# Design review: a nanobody against an ASCH domain-containing protein

The target was an ASCH domain-containing protein from Thermoactinomycetaceae.

Target sequence, possibly a single domain: MKQSTRFDEKEYILISLKPQFYELIMAGKKKHEFRNRFPNKKINAFIYVTKPIGAIKALLELDEPIWEPKDLVGHEGVGVQEFIHGQKPGRMALPIKNIHPLKKEVDLTILKNEFNTSAPQSYIYLHKKPELLNYLLSLV

Starting nanobody, numbered sequentially rather than by an antibody scheme: EVKLVESGGGLVQPGGSLRLSCAASGSSIRAFIMGWYRQTPGKQRDLVADITVLGDTDYGDSVKGRFTISRDNTKNTVYLQMNSLKPEDTAVYYCYGRLVIGGKYWGQGTQVTVSS

Nothing was measured in a lab: every structure and outcome here was a computed prediction.

## CDR3 and the target helix around N134

The first design changed the binder's V to H at position 53, L to Q at position 99 and I to Y at position 101. For this variant, predicted affinity declined steeply. Originally, V53 had rested against target S138 and L99 against target N134, while I101 had touched target D8, L133 and L137 and formed a backbone hydrogen bond to N134. The variant could not be placed reliably, so its contacts were unknown. The starting nanobody remained the working design.

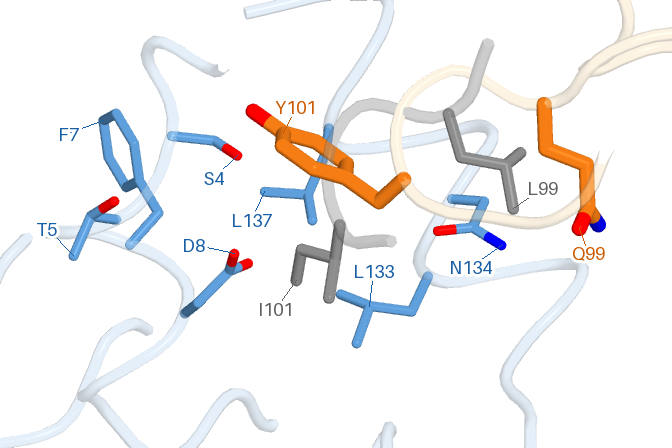
I to Y at position 101 and L to Q at position 99 near target D8, N134 and L137, with old side chains gray, new ones orange and target residues blue. These views use one predicted model apiece and draw its polar contacts as dashes; only those that persist from model to model count as bonds in the text.

The next design paired L to Q at position 99 with I to H at position 101. It was dropped, being predicted to bind far worse. Two aliphatic side chains beside target N134 and L137 had become polar, and no dependable complex emerged. Lost hydrophobic packing was a plausible cause, though neither mutation was tested alone.

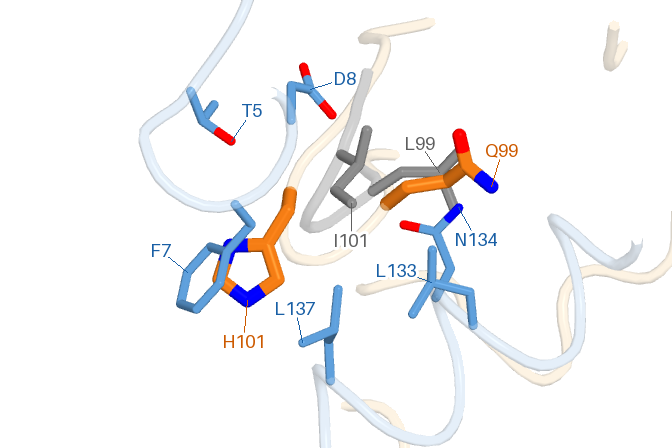
I to H at position 101 and L to Q at position 99, overlaid on the earlier pose near target L133, N134 and L137.

Another design combined R to I at position 30, A to N at position 31, I to F at position 101 and K to D at position 104. In the model, these made the binder much less sticky toward the target. R30 had formed a salt bridge with target E114 and leaned on F115 and Y135, while A31 had met target N134 and Y135. The binder's K104 had no consistent partner. Isoleucine could not replace that salt bridge, but the variant's uncertain placement left the cause open.

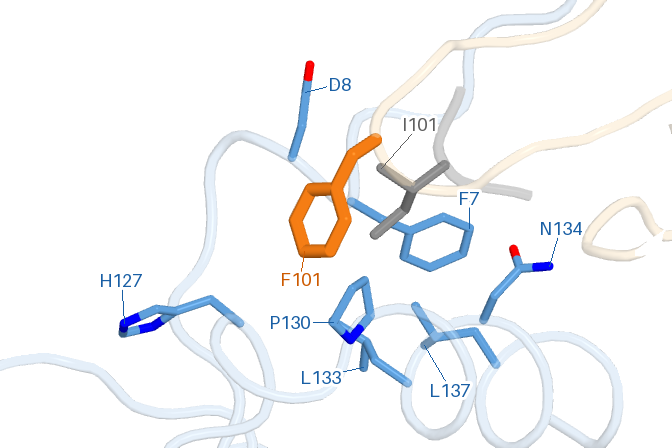
I to F at position 101, with target F7, D8, L133, N134 and L137.

Then came S to A at position 28, R to Y at position 30, V to I at position 100 and G to R at position 102. Relative to the working design, the predicted interaction was far weaker. V100 had lain against target L137 and S138, with a backbone hydrogen bond to N134; S28 had only grazed target E131, and G102 had no lasting contact. With no trustworthy pose, the lost charge at 30 and added bulk in CDR3 were only suspects.

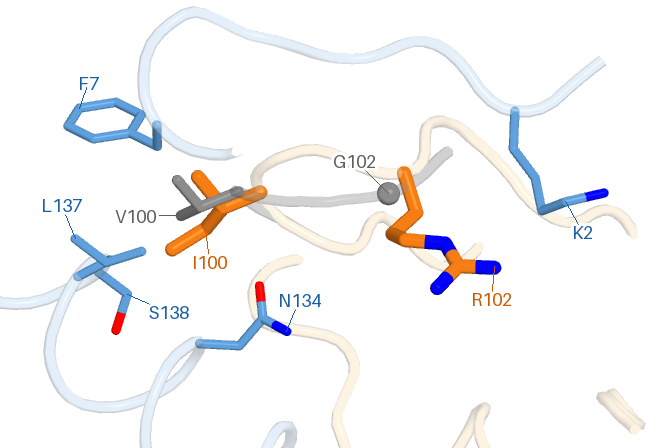
V to I at position 100 and G to R at position 102, overlaid on the earlier pose beside target N134, L137 and S138.

## CDR2 and the target surface at K104 and L139

This design carried V to I at position 53, L to W at position 54 and V to I at position 100. Its computed affinity fell sharply. L54 had sat against target K103, K104 and L139, and both valines had touched target S138. All three replacements stayed hydrophobic but grew, which suggested crowding, although no reliable structure confirmed it.

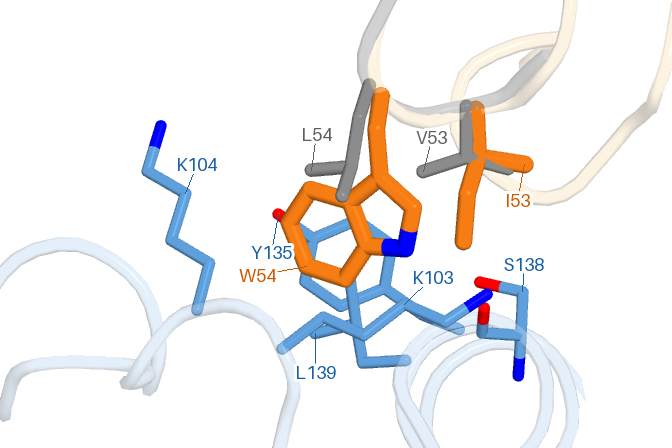
L to W at position 54 and V to I at position 53, overlaid on the earlier pose near target K103, K104, S138 and L139.

The following design introduced S to E at position 27, L to V at position 54 and Y to S at position 96. It was predicted to bind better and became the working design. The smaller V54 kept target K104 and L139 but let go of K103. Position 27 lost its hydrogen bond to target E131, position 96 had no regular contact before or after, and A31 traded target N134 for E131. These contacts did not readily explain the gain.

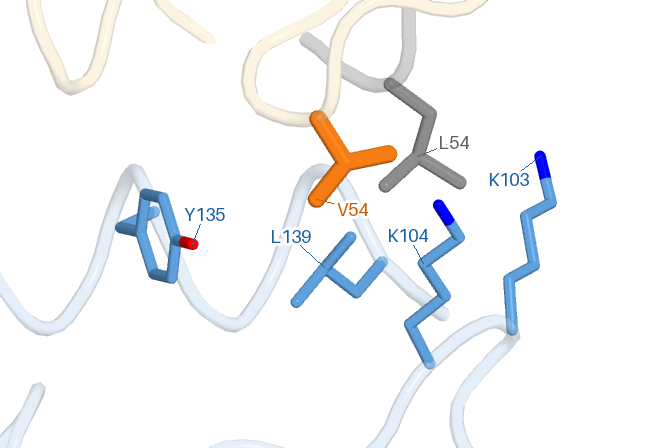
L to V at position 54, with target K103, K104, Y135 and L139.

## CDR3 and the target patch at F7 and L137

On that background came V to N at position 53, V to T at position 100 and I to Q at position 101. Together they left the modelled binder far less sticky. In the working design, V53 had contacted target Y135, S138 and L139, and both V100 and I101 had reached target F7 and L137. The variant found no convincing pose; polar side chains probably suited these largely hydrophobic partners poorly.

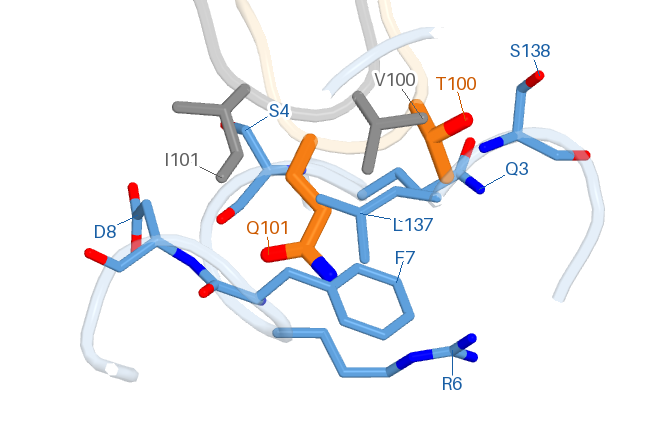
I to Q at position 101 and V to T at position 100, overlaid on the earlier pose near target F7, D8, L137 and S138.

The next mutations were S to L at position 28, A to G at position 31, V to L at position 53 and I to P at position 101. Against the working design, they greatly weakened the predicted interaction. Glycine removed the methyl group of A31, which had nestled against target E131 and Y135. Proline, which lacks an amide hydrogen and restricts the backbone, might have disrupted the hydrogen bond from position 101 to target N134. The pose was too uncertain to check either idea.

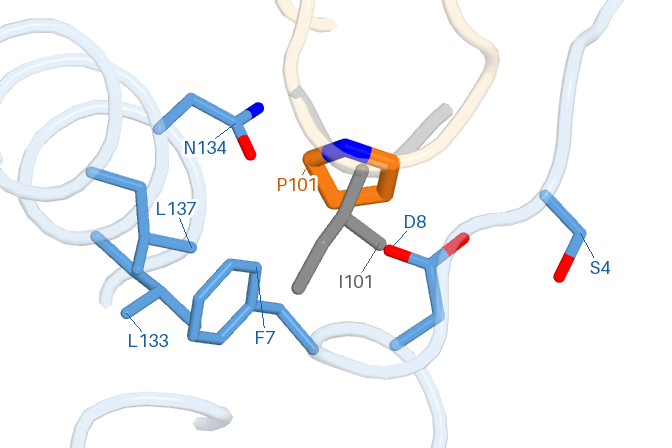
I to P at position 101, with target F7, D8, N134 and L137.

A further design changed R to F at position 30, T to I at position 57, R to K at position 98 and I to Y at position 101. Expected affinity declined heavily. R30 had hydrogen-bonded to the backbone of target E114 and by now paired with E131, and a phenylalanine side chain could do neither. T57 and R98 had no stable contacts. The new interface was unresolved, as with earlier rings at 101, though those rings always came with other mutations.

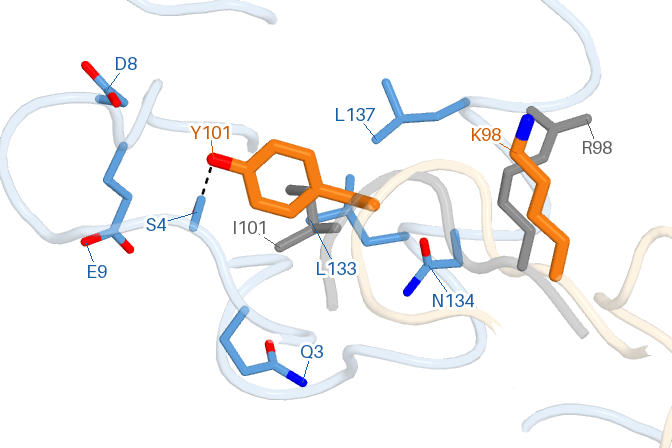
I to Y at position 101 and R to K at position 98, near target D8, L133, N134 and L137.

Next were R to K at position 30, V to I at position 54, D to E at position 56 and I to L at position 101. This variant was a keeper, predicted to bind better, and all four mutations entered the working design. K30 retained the hydrogen bond to target E114's backbone, formed a salt bridge with E114 and lay against F115 and E131. L101 kept target L137 and the N134 hydrogen bond, exchanging F7 and D8 for Y12 and L133. I54 held the same partners, E56 merely brushed target K103, and I33 gained target S138. Preserving each side chain's character may have let the fit adjust, but no single mutation could be credited.

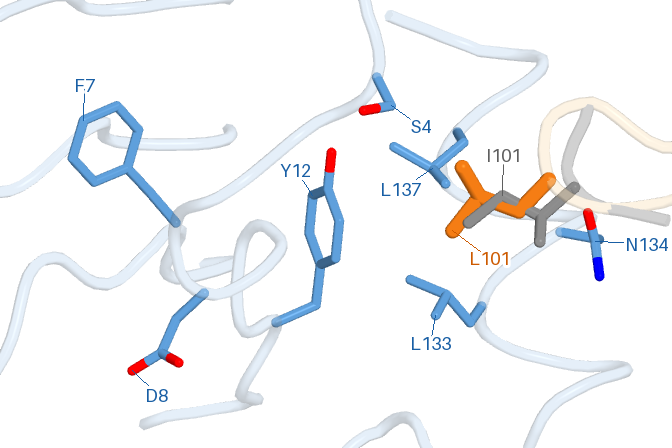
I to L at position 101, with target F7, D8, Y12, L133, N134 and L137.

## CDR1, CDR2 and the target surface around Y135

One design joined A to I at position 31 with I to L at position 54. In the prediction, the pair rendered the binder much less sticky. Position 31 shifted from target E131 and Y135 to F115 and E131, while L54 kept target K104 and L139. Elsewhere, K30 lost its packing with target E131, I33 with S138 and V53 with L139. The larger residue at 31 may have wedged the surfaces apart, though leucine could have contributed.

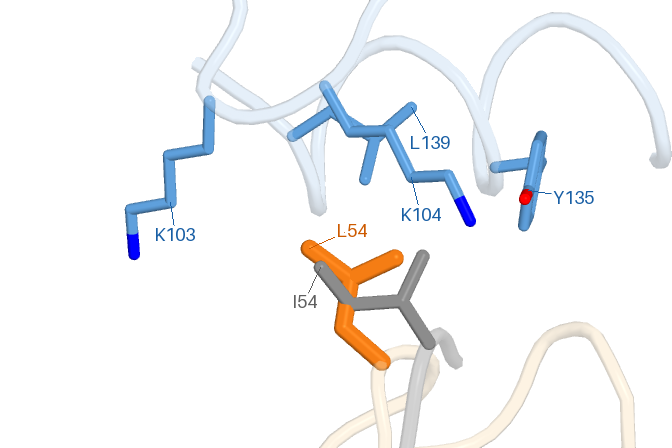
I to L at position 54, with target K103, K104, Y135 and L139.

Another brought A to D at position 31, I to V at position 33 and G to D at position 102. Compared with the working design, the computed interaction was much weaker. A31 had touched target E131 and Y135, I33 had met target S138, and G102 had skimmed target N134. No credible pose remained, but an aspartate beside target E131 would likely have been repelled.

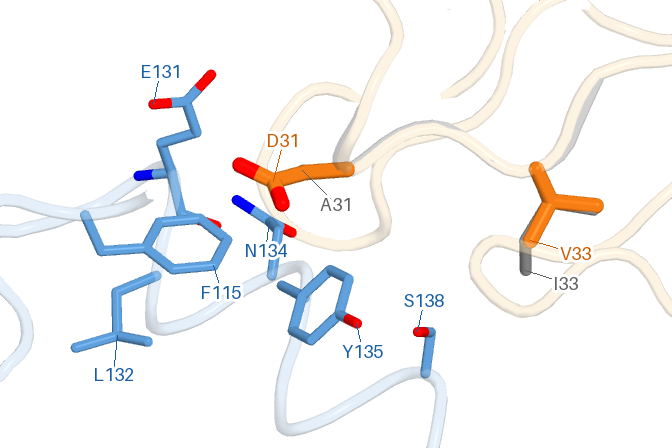
A to D at position 31 and I to V at position 33, overlaid on the earlier pose near target E131, Y135 and S138.

The subsequent design made K to F at position 30 and I to L at position 54. Its predicted affinity declined. F30 settled against target I110, E114, F115 and Y135, but lacked lysine's salt bridge and hydrogen bond. L54 added target K103. Meanwhile, binder E27 came close to the like-charged target E131, and A31, I33 and V53 each lost a partner. The new packing apparently did not compensate.

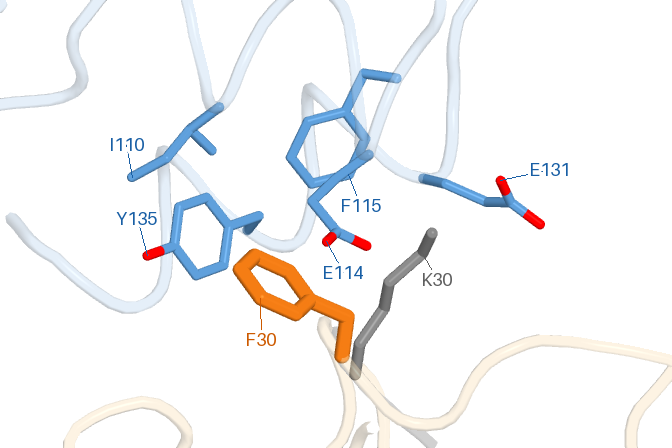
K to F at position 30, with target I110, E114, F115, E131 and Y135.

Then came K to Y at position 30, A to R at position 31, I to V at position 33 and I to L at position 54. The design was discarded, with far worse binding predicted. Tyrosine removed the charge that had paired with target E114, and arginine put a long side chain where alanine had fitted against target E131 and Y135. Either might have hurt, but the complex was too uncertain to tell.

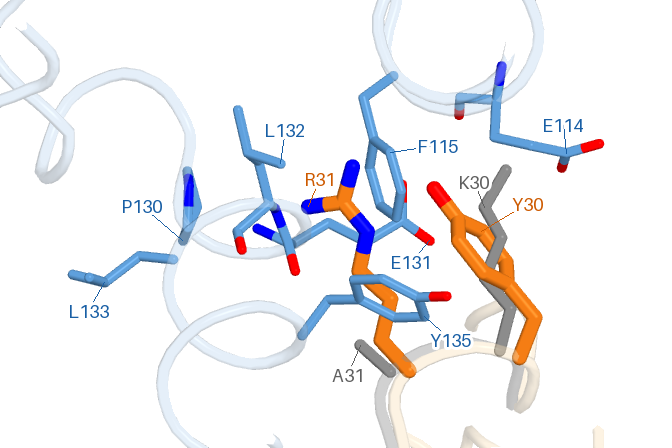
A to R at position 31 and K to Y at position 30, overlaid on the earlier pose near target E114, F115, E131 and Y135.

## CDR3 and target F7, D8 and Y12

This design changed the binder's L to I at position 101 and K to E at position 104. In the model, these made the binder stickier, and both were carried forward. I101 returned from target Y12 and L133 to F7 and D8, keeping L137 and the backbone hydrogen bond to N134. A31 regained target N134, while I33 lost S138. Binder position 104 had no persistent contact in either form, so the repacking offered a possible explanation, but a longer-range charge effect could not be excluded.

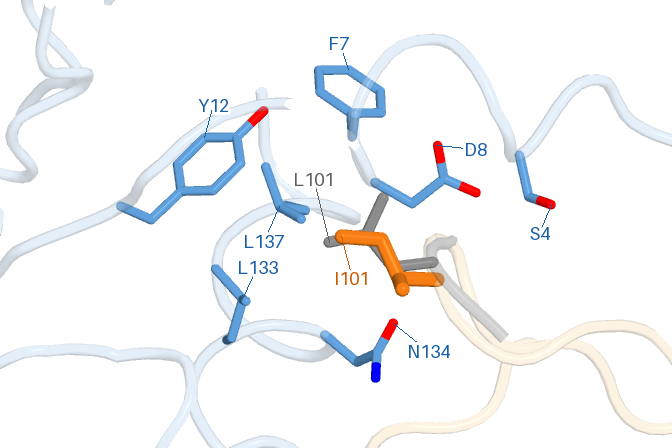
L to I at position 101, with target F7, D8, Y12, L133, N134 and L137.

## The whole interface

That last design was the best overall: EVKLVESGGGLVQPGGSLRLSCAASGESIKAFIMGWYRQTPGKQRDLVADITVIGETDYGDSVKGRFTISRDNTKNTVYLQMNSLKPEDTAVYYCSGRLVIGGEYWGQGTQVTVSS

It had a confidently modelled interface and was predicted to bind far better than the start. Its net mutations were S to E at position 27, R to K at 30, L to I at 54, D to E at 56, Y to S at 96 and K to E at 104.

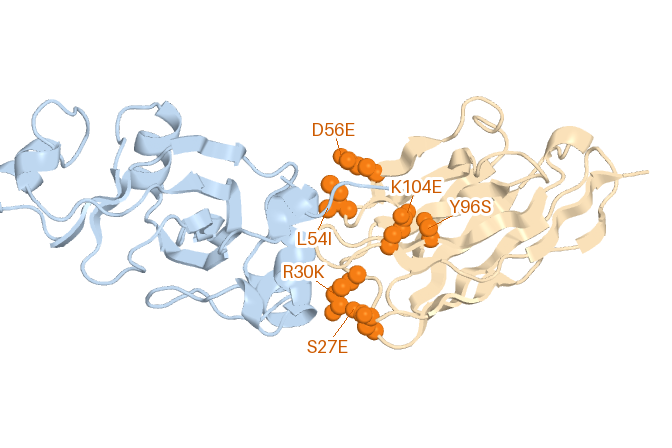
The final complex, with the target pale blue, the binder pale orange and side chains that differ from the start as orange spheres.

The predictions favored a binder that gripped the target's E131 to L139 helical stretch with all three CDRs, although each positional preference was inferred from grouped mutations. In CDR1, they favored a positive side chain at 30 for target E114 and E131, and a small alanine at 31 against target Y135. In CDR2, they favored valine at 53 and isoleucine or valine at 54, beside target L139. In CDR3, they favored L99, V100 and isoleucine or leucine at 101, covering target L137 and its neighbors while preserving the backbone hydrogen bonds to N134.

The features to avoid were those of designs predicted to bind worse: an uncharged residue at 30, replacements for alanine at 31, leucine or tryptophan at 54, polar residues at 53 or 99 to 101, aromatic rings or proline at 101, and a charged residue in place of G102.